# Interface changes in a nanobody designed against 7,8-dihydroneopterin aldolase

The target is bacterial 7,8-dihydroneopterin aldolase, an enzyme of folate biosynthesis. The site is a mostly helical surface with adjoining loops, where charged and nonpolar side chains lie close together. The binder is a 122-residue nanobody (VHH). All structures and binding effects described here are computed, not measured.

Target sequence: MGVIRIHNMSFFGYHGVSQAEKEIGKRYTVDIELAYDTRKASVSDDLRDTINYEDVYRAVGELVTRNTFHLTETLAERIAQAVFETFEPVGLRVKVRKNNPPFPGNLDYIEIETTRGEI

Starting binder: EVQLQASGGGLVQAGGSLRLSCAASGSDFHIAAMAWYRQSPGKERELVAKSTKARNNYADSVKGRFTISNDAAKNTVDLQMNSLKPEDTAVYYCNARVYLLLTDSIEGIDVWGQGTQVTVSS

In silico complex, binder last:
């Protein structure tokens, strides 16, 4: 069992409940980890036996940039649902970071994590 | 919106072959999976074959005889049915598991095509 990790996929989106968030938007960064059986790909050395990370990147990008949700939890959950169904990994971890949170606090980002399957 | 158009059914003798085709049309959607289901008289609708980016899966009753193929560039899924038997007689439906874009709705939905009749004579 192995894991592919895709780090810091950065996309611009208009998620949130405030008018500023909906009009101005924010940069969201996404990490994805997919657990799958790497043994077949390692023996065949064939791209068809591994997860195509470019396809994962495009799917995540579409969901972040072309949809609008109120909560970061909802965005993370829907990324997890779509990716899990599309790529059928054994396990999946999704982390979504909302940068520059909308309050006068001194922090870098808020991160939501959700998982599917065995990871 | 997204629509599925199925074709290729008909009447064939046992041992024969047919190829079903299904195309998804519309805009602003992500397809997670495409599949073929069938419904025989007096039975519930059942999965025949399913295709995702990861793999193809088949019902035990068709494994080795049917082959699903997915063309993501054309948004089509085909079902090659070989060594057909009378018990394969059914209405065949294509299905797509879809996530709509350019909307605040996030739910995945199932989209169904119209059925196409396959009849296998003995």
């Amino acid at each position: 069992m192995g894991v592919i990790r895709i780090h810091n996929m950065s996309f611009f989106g208009y998620h949130g409940v405030s008018q500023a968030e909906k009009e101005i938007g924010k940069r969201y960064t996404v990490d994805i980890e997919l657990a799958y059986d790497t043994r077949k790909a390692s023996v065949s050395d064939d791209l068809r036996d591994t997860i195509n990370y470019e396809d994962v990147y495009r799917a995540v990008g579409e969901l972040v940039t072309r949809n609008t949700f109120h909560l970061t939890e909802t965005l993370a959950e829907r990324i997890a649902q779509a990716v899990f169904e599309t790529f059928e990994p054994v396990g999946l971890r999704v982390k979504v970071r909302k940068n520059n949170p909308p309050f006068p606090g001194n922090l870098d980002y808020i991160e939501i994590e959700t998982t599917r399957g065995e990871i | 919106e997204v629509q599925l158009q199925a074709s290729g059914g008909g009447l064939v003798q046992a041992g024969g072959s047919l190829r079903l085709s299904c195309a998804a049309s519309g805009s602003d959607f992500h397809i997670a999976a495409m599949a073929w289901y069938r419904q025989s008289p007096g039975k519930e609708r059942e999965l025949v074959a399913k295709s995702t980016k990861a793999r193809n899966n088949y019902a035990d009753s068709v494994k080795g005889r049917f082959t699903i193929s997915n063309d993501a560039a054309k948004n089509t899924v085909d079902l090659q049915m070989n060594s057909l038997k009378p018990e394969d007689t059914a209405v065949y439906y294509c299905n797509a598991r879809v996530y709509l874009l350019l909307t605040d709705s996030i739910e995945g939905i199932d989209v169904w095509g119209q059925g196409t009749q396959v009849t296998v004579s003995s």

Numbering is sequential along each chain and follows no antibody scheme. Initially, the binder's CDR1 loop meets target Arg66, Glu85 and Thr86, CDR2 meets Asp55 and Thr86 through Glu88, and CDR3 contacts residues between Glu62 and Glu85. Each mutant is built on and compared with the reference, the best design so far.

## 1. T52D+L101R

Binder Thr52 hydrogen-bonds to target Glu88, and binder Leu101 rests against target Glu62 and Arg66. Compared with the reference, T52D+L101R produces much looser predicted binding. No reliable pose emerges. Aspartate may repel Glu88, but its effect cannot be separated from the arginine's.

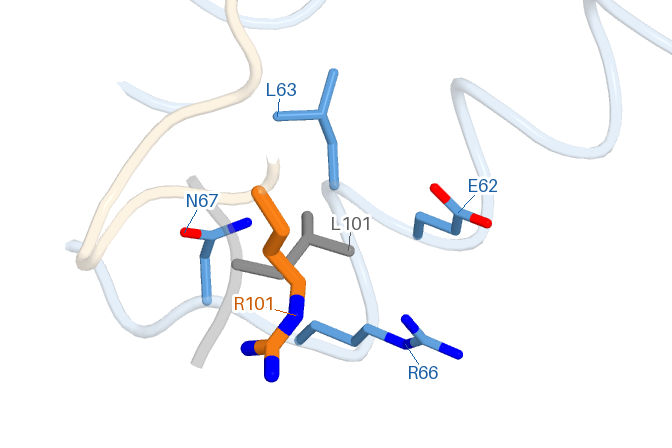
L101R beside target Glu62, Leu63, Arg66 and Asn67, with the old side chain gray, the new one orange and target residues blue. Here and below, any dashes link polar atoms that lie close in one sampled model; the discussion ignores those that don't recur across predictions.

## 2. K53S+I106L

Binder Lys53 forms a salt bridge with target Asp55 and contacts Thr86 and Phe87, while binder Ile106 touches target Phe69 and Thr74. In this binder, K53S+I106L reduces predicted binding. Ser53 keeps the other contacts but loses the salt bridge, and Leu106 leaves Phe69. Either loss could contribute.

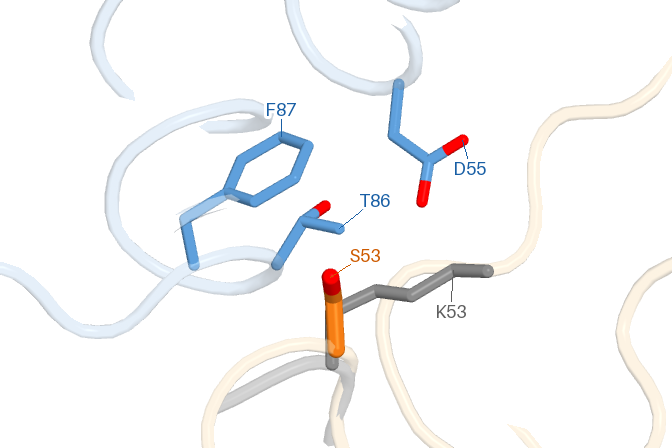
K53S with target Asp55, Thr86 and Phe87.

## 3. D28S+R55Y+N57F

This mutant replaces binder Asp28, which pairs with target Arg66, along with Arg55 and Asn57, which respectively pair with and graze target Glu88. Predicted affinity worsens sharply. The binder cannot be placed reliably, plausibly because salt bridges are removed from both CDR1 and CDR2.

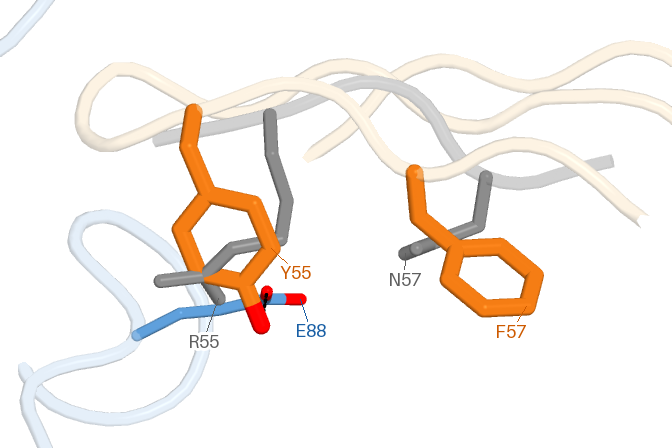
R55Y+N57F with target Glu88.

## 4. T52R+T103R+E107D

Binder Thr52 bonds to target Glu88, the Thr103 backbone bonds to target Asn67, and Glu107 brushes target Arg78. Carrying T52R+T103R+E107D, the modelled complex appears far less stable than the reference. No dependable pose shows why. Arginine may be too bulky for position 52 despite complementing the charge of Glu88.

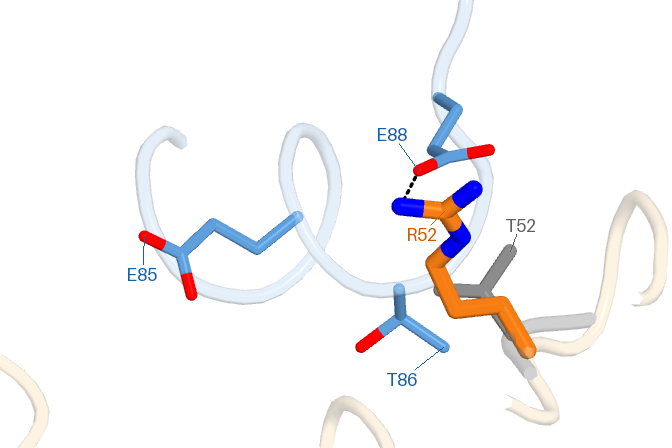
T52R with target Glu85, Thr86 and Glu88.

## 5. Y99F+G108P

Binder Tyr99 lies against target Gln81, Ala82 and Glu85, hydrogen-bonding to the last, while binder Gly108 has no lasting contact. Relative to the reference, Y99F+G108P produces tighter predicted binding, and this mutant replaces the starting design as the reference.

Phe99 retains the packing without the hydroxyl, and Pro108 reaches Gln81. The binder's Leu102 backbone gains a hydrogen bond to target Asn67, while its Ile106 leaves target Thr74. The hydroxyl seems dispensable, and proline may stiffen CDR3 in a useful shape, though neither change is tested alone.

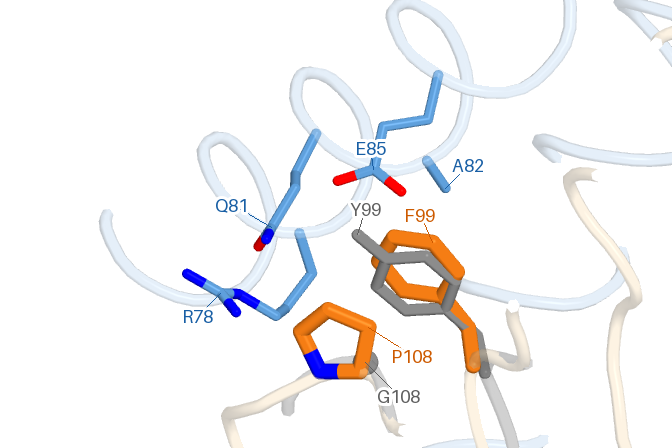
Y99F+G108P with target Arg78, Gln81, Ala82 and Glu85.

## 6. L101I+I106M

Binder Leu101 contacts target Glu62 and Arg66, and the Ile106 backbone now hydrogen-bonds to target Arg78. In this binder, L101I+I106M reduces computed binding. Ile101 keeps the same partners, whereas Met106 touches target Thr74 and loses the Arg78 bond. That loss may matter, as may isoleucine's different branching at position 101.

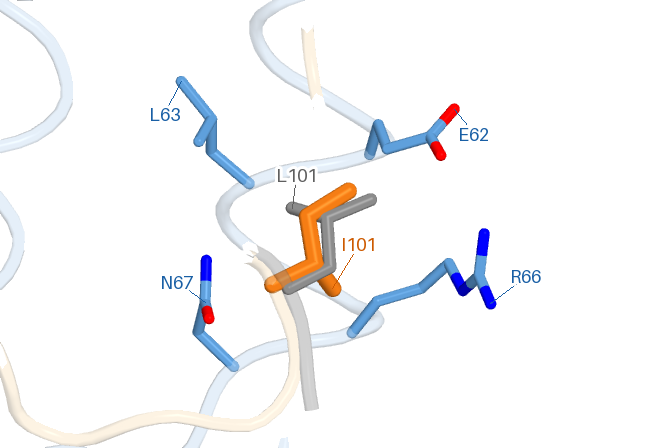
L101I with target Glu62, Leu63, Arg66 and Asn67.

## 7. K53L+R55W+D104Y

These changes replace binder Lys53 and Arg55, the partners of target Asp55 and Glu88, and binder Asp104, which skims target Thr68 and Phe69. Expected affinity falls steeply, and no convincing pose is found. Hydrophobic side chains probably suit this acidic edge poorly because they cannot replace its salt bridges.

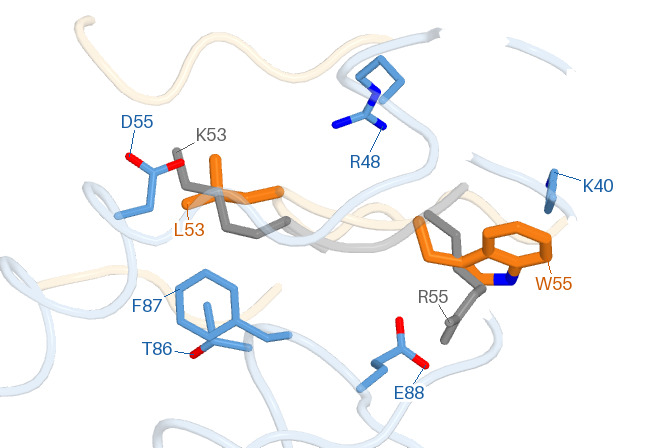
K53L+R55W laid onto the earlier design's pose, with target residues including Asp55, Thr86, Phe87 and Glu88.

## 8. F99P+L102F

Binder Phe99 covers target Gln81, Ala82 and Glu85. Binder Leu102 leans on target Arg66 and bonds through its backbone to Arg66 and Asn67. With F99P+L102F, the predicted complex appears much less stable than the reference. Its arrangement is uncertain, but proline removes the aromatic ring and may distort CDR3, while Phe102 may crowd the target.

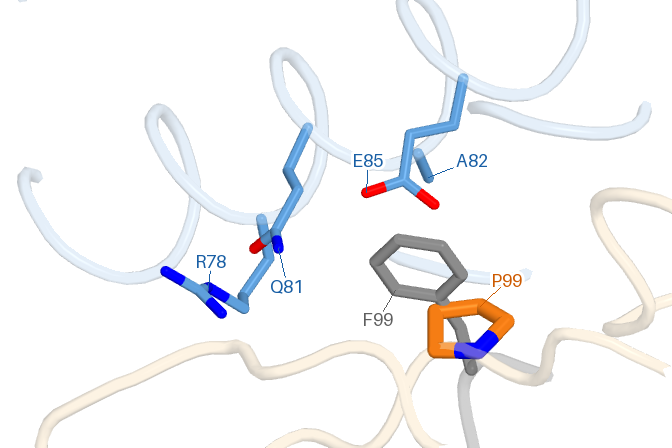
F99P laid onto the earlier design's pose, with target Arg78, Gln81, Ala82 and Glu85.

## 9. L100Q+P108L

Binder Leu100 only grazes target Asn67, and Pro108 sits against target Gln81. Compared with the reference, L100Q+P108L produces far looser modelled binding. Gln100 remains peripheral, Leu108 touches target Gln81 and Glu85, and binder Leu101 loses target Glu62. These modest shifts hardly explain so large a drop, although losing proline's rigidity might.

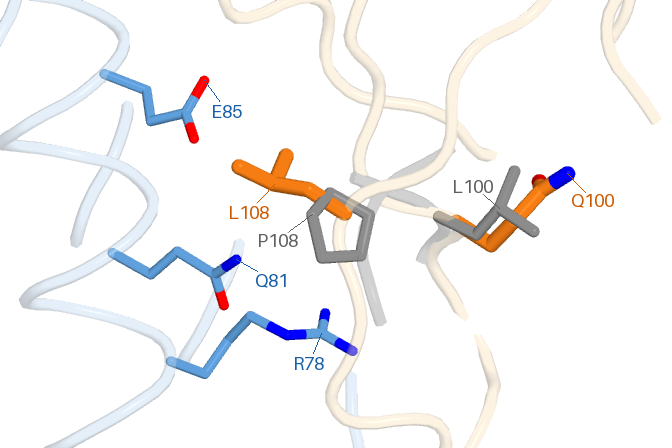
L100Q+P108L with target Arg78, Gln81 and Glu85.

## 10. T52E+N56D+F99L

In the binder, Thr52 bonds to target Glu88, Asn56 has no persistent partner, and Phe99 covers the target helix around Ala82. T52E+N56D+F99L greatly reduces predicted binding, leaving no trustworthy pose. Added negative charge near Glu88 and loss of the flat ring at position 99 are both plausible causes.

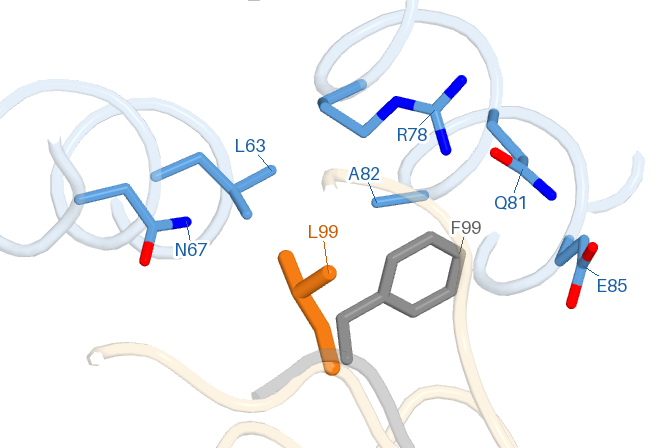
F99L laid onto the earlier design's pose, with target Leu63, Asn67, Arg78, Gln81, Ala82 and Glu85.

## 11. L101F+L102G

This mutant alters the binder's adjacent leucines, which together contact target Glu62, Arg66 and Asn67. Predicted affinity improves, and both changes enter the reference.

Phe101 keeps Glu62 and Arg66 and extends to target Leu63 and Asn67. Gly102 gives up side-chain packing but preserves the backbone hydrogen bonds, and binder His30 settles against target Thr86. The ring probably fills this patch better, while position 102 seems to act mainly through its backbone. Their separate contributions are unknown.

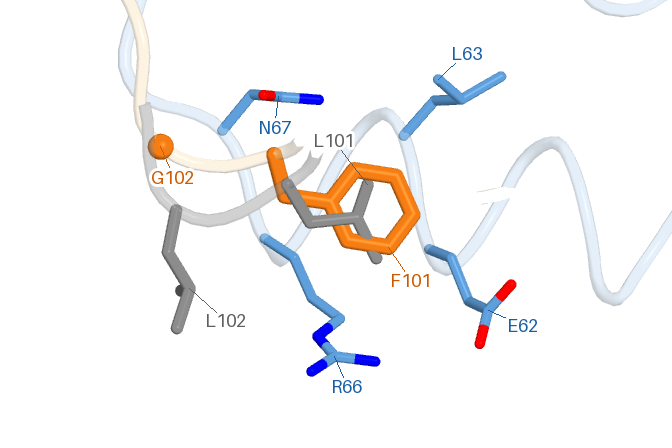
L101F+L102G with target Glu62, Leu63, Arg66 and Asn67.

## 12. H30S+R55F

Binder His30 touches and hydrogen-bonds to target Thr86, and binder Arg55 engages both the charge and the backbone of target Glu88. Carrying H30S+R55F, the computed complex appears far less stable than the reference.

Ser30 merely brushes target Glu62, and Phe55 touches Glu88 without polar bonds. The salt bridge from binder Lys53 to target Asp55 also disappears, as does some packing by binder Ala54 and Phe99. Losing Arg55 may loosen CDR2 as a whole, although the smaller residue at position 30 could contribute.

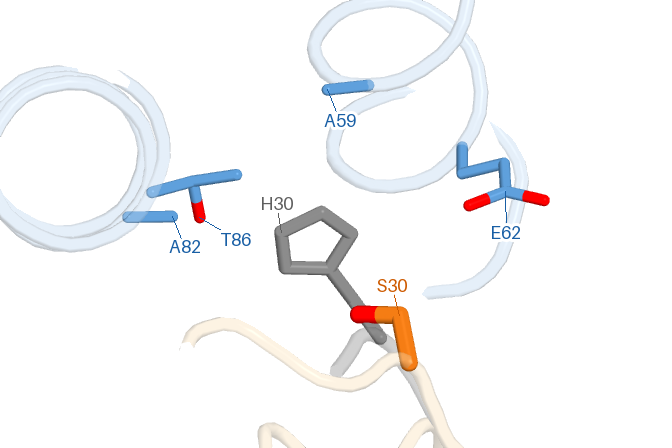
H30S with target Ala59, Glu62, Ala82 and Thr86.

## 13. T103D+D104T+I106V

Binder Thr103 and Asp104 now lack stable contacts, while Ile106 rests on target Arg78 and bonds to it through the backbone. Against the reference, T103D+D104T+I106V produces tighter predicted binding and is carried forward.

Asp103 and Thr104 only skim the target loop around Thr68, and Val106 keeps the backbone bond. The gains lie elsewhere: binder Glu107 forms a salt bridge with target Arg78, Gly102 bonds to the backbone of target Thr68, and Arg97 meets target Glu85. The changes may act together by reseating CDR3.

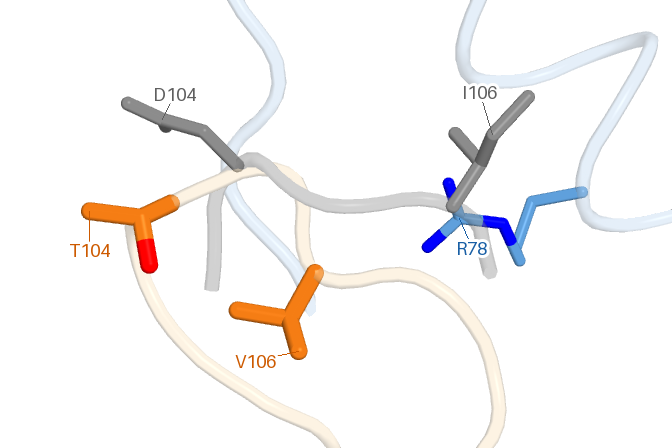
D104T+I106V with target Arg78, the old binder laid onto the new pose.

## 14. H30L+L100P

Binder His30 bonds to target Thr86, and Leu100 lightly touches target Asn67. In this binder, H30L+L100P leaves predicted binding about the same, so the reference stands. Leu30 shifts to target Ala59 and Leu63, Pro100 stays peripheral, and binder Glu107 loses its salt bridge to target Arg78. New nonpolar packing may offset the lost polar contacts.

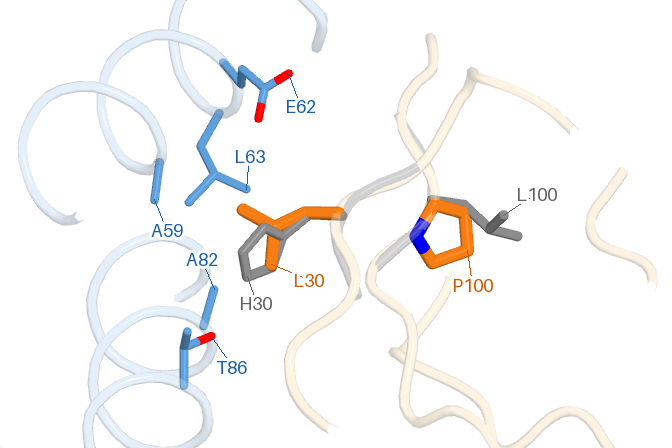
H30L+L100P with target Ala59, Glu62, Leu63, Ala82 and Thr86.

## 15. H30L+A33R

Here binder His30, the partner of target Thr86, changes together with binder Ala33, which makes no sustained contact. Predicted affinity is roughly maintained, and neither change is kept. Leu30 contacts target Ala59, while Arg33 finds no partner. Position 30 again seems able to trade a hydrogen bond for nonpolar contact.

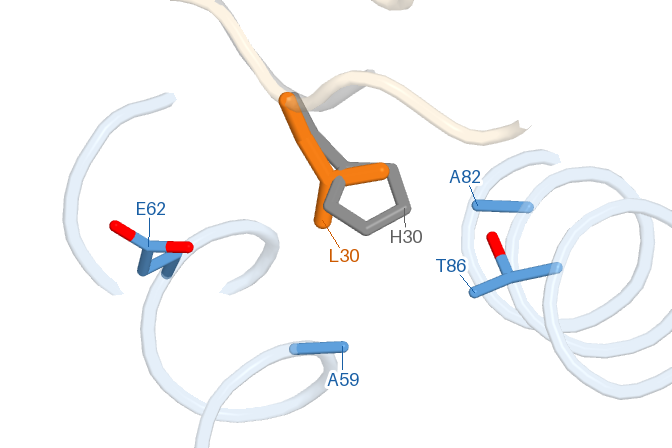
H30L with target Ala59, Glu62, Ala82 and Thr86.

## Final design and target preferences

The best design is mutant 13, which carries Y99F+L101F+L102G+T103D+D104T+I106V+G108P. It has a well-defined modelled interface and is predicted to bind far better than the starting nanobody.

Final binder: EVQLQASGGGLVQAGGSLRLSCAASGSDFHIAAMAWYRQSPGKERELVAKSTKARNNYADSVKGRFTISNDAAKNTVDLQMNSLKPEDTAVYYCNARVFLFGDTSVEPIDVWGQGTQVTVSS

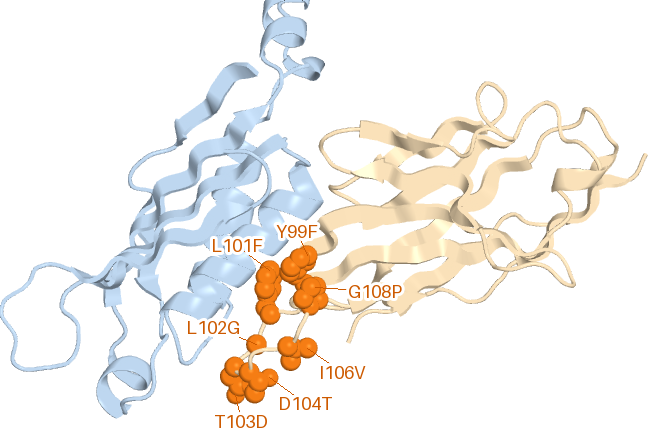
The final complex, with the target pale blue, the binder pale orange and side chains that differ from the start as orange spheres.

The predictions favor complementary charges across the site: binder Lys53, Arg55 and Arg97 opposite target Asp55, Glu88 and Glu85, and binder Asp28 and Glu107 opposite target Arg66 and Arg78. They also favor keeping the small, hydrogen-bonding Thr52 beside target Glu88.

In CDR3, they favor phenylalanine at 99 against the target's Gln81–Glu85 stretch and at 101 against its Glu62–Asn67 stretch. Glycine suffices at binder position 102, where the backbone does the bonding, and Val106 and Pro108 suit the segment facing target Arg78 and Gln81. Binder position 30 accepts histidine or leucine.

The predictions argue against removing the positive charges of CDR2, placing a charged residue at 52, or giving up the aromatic ring at 99 or the proline at 108. Because every mutant combines changes, these preferences for individual positions remain inferences.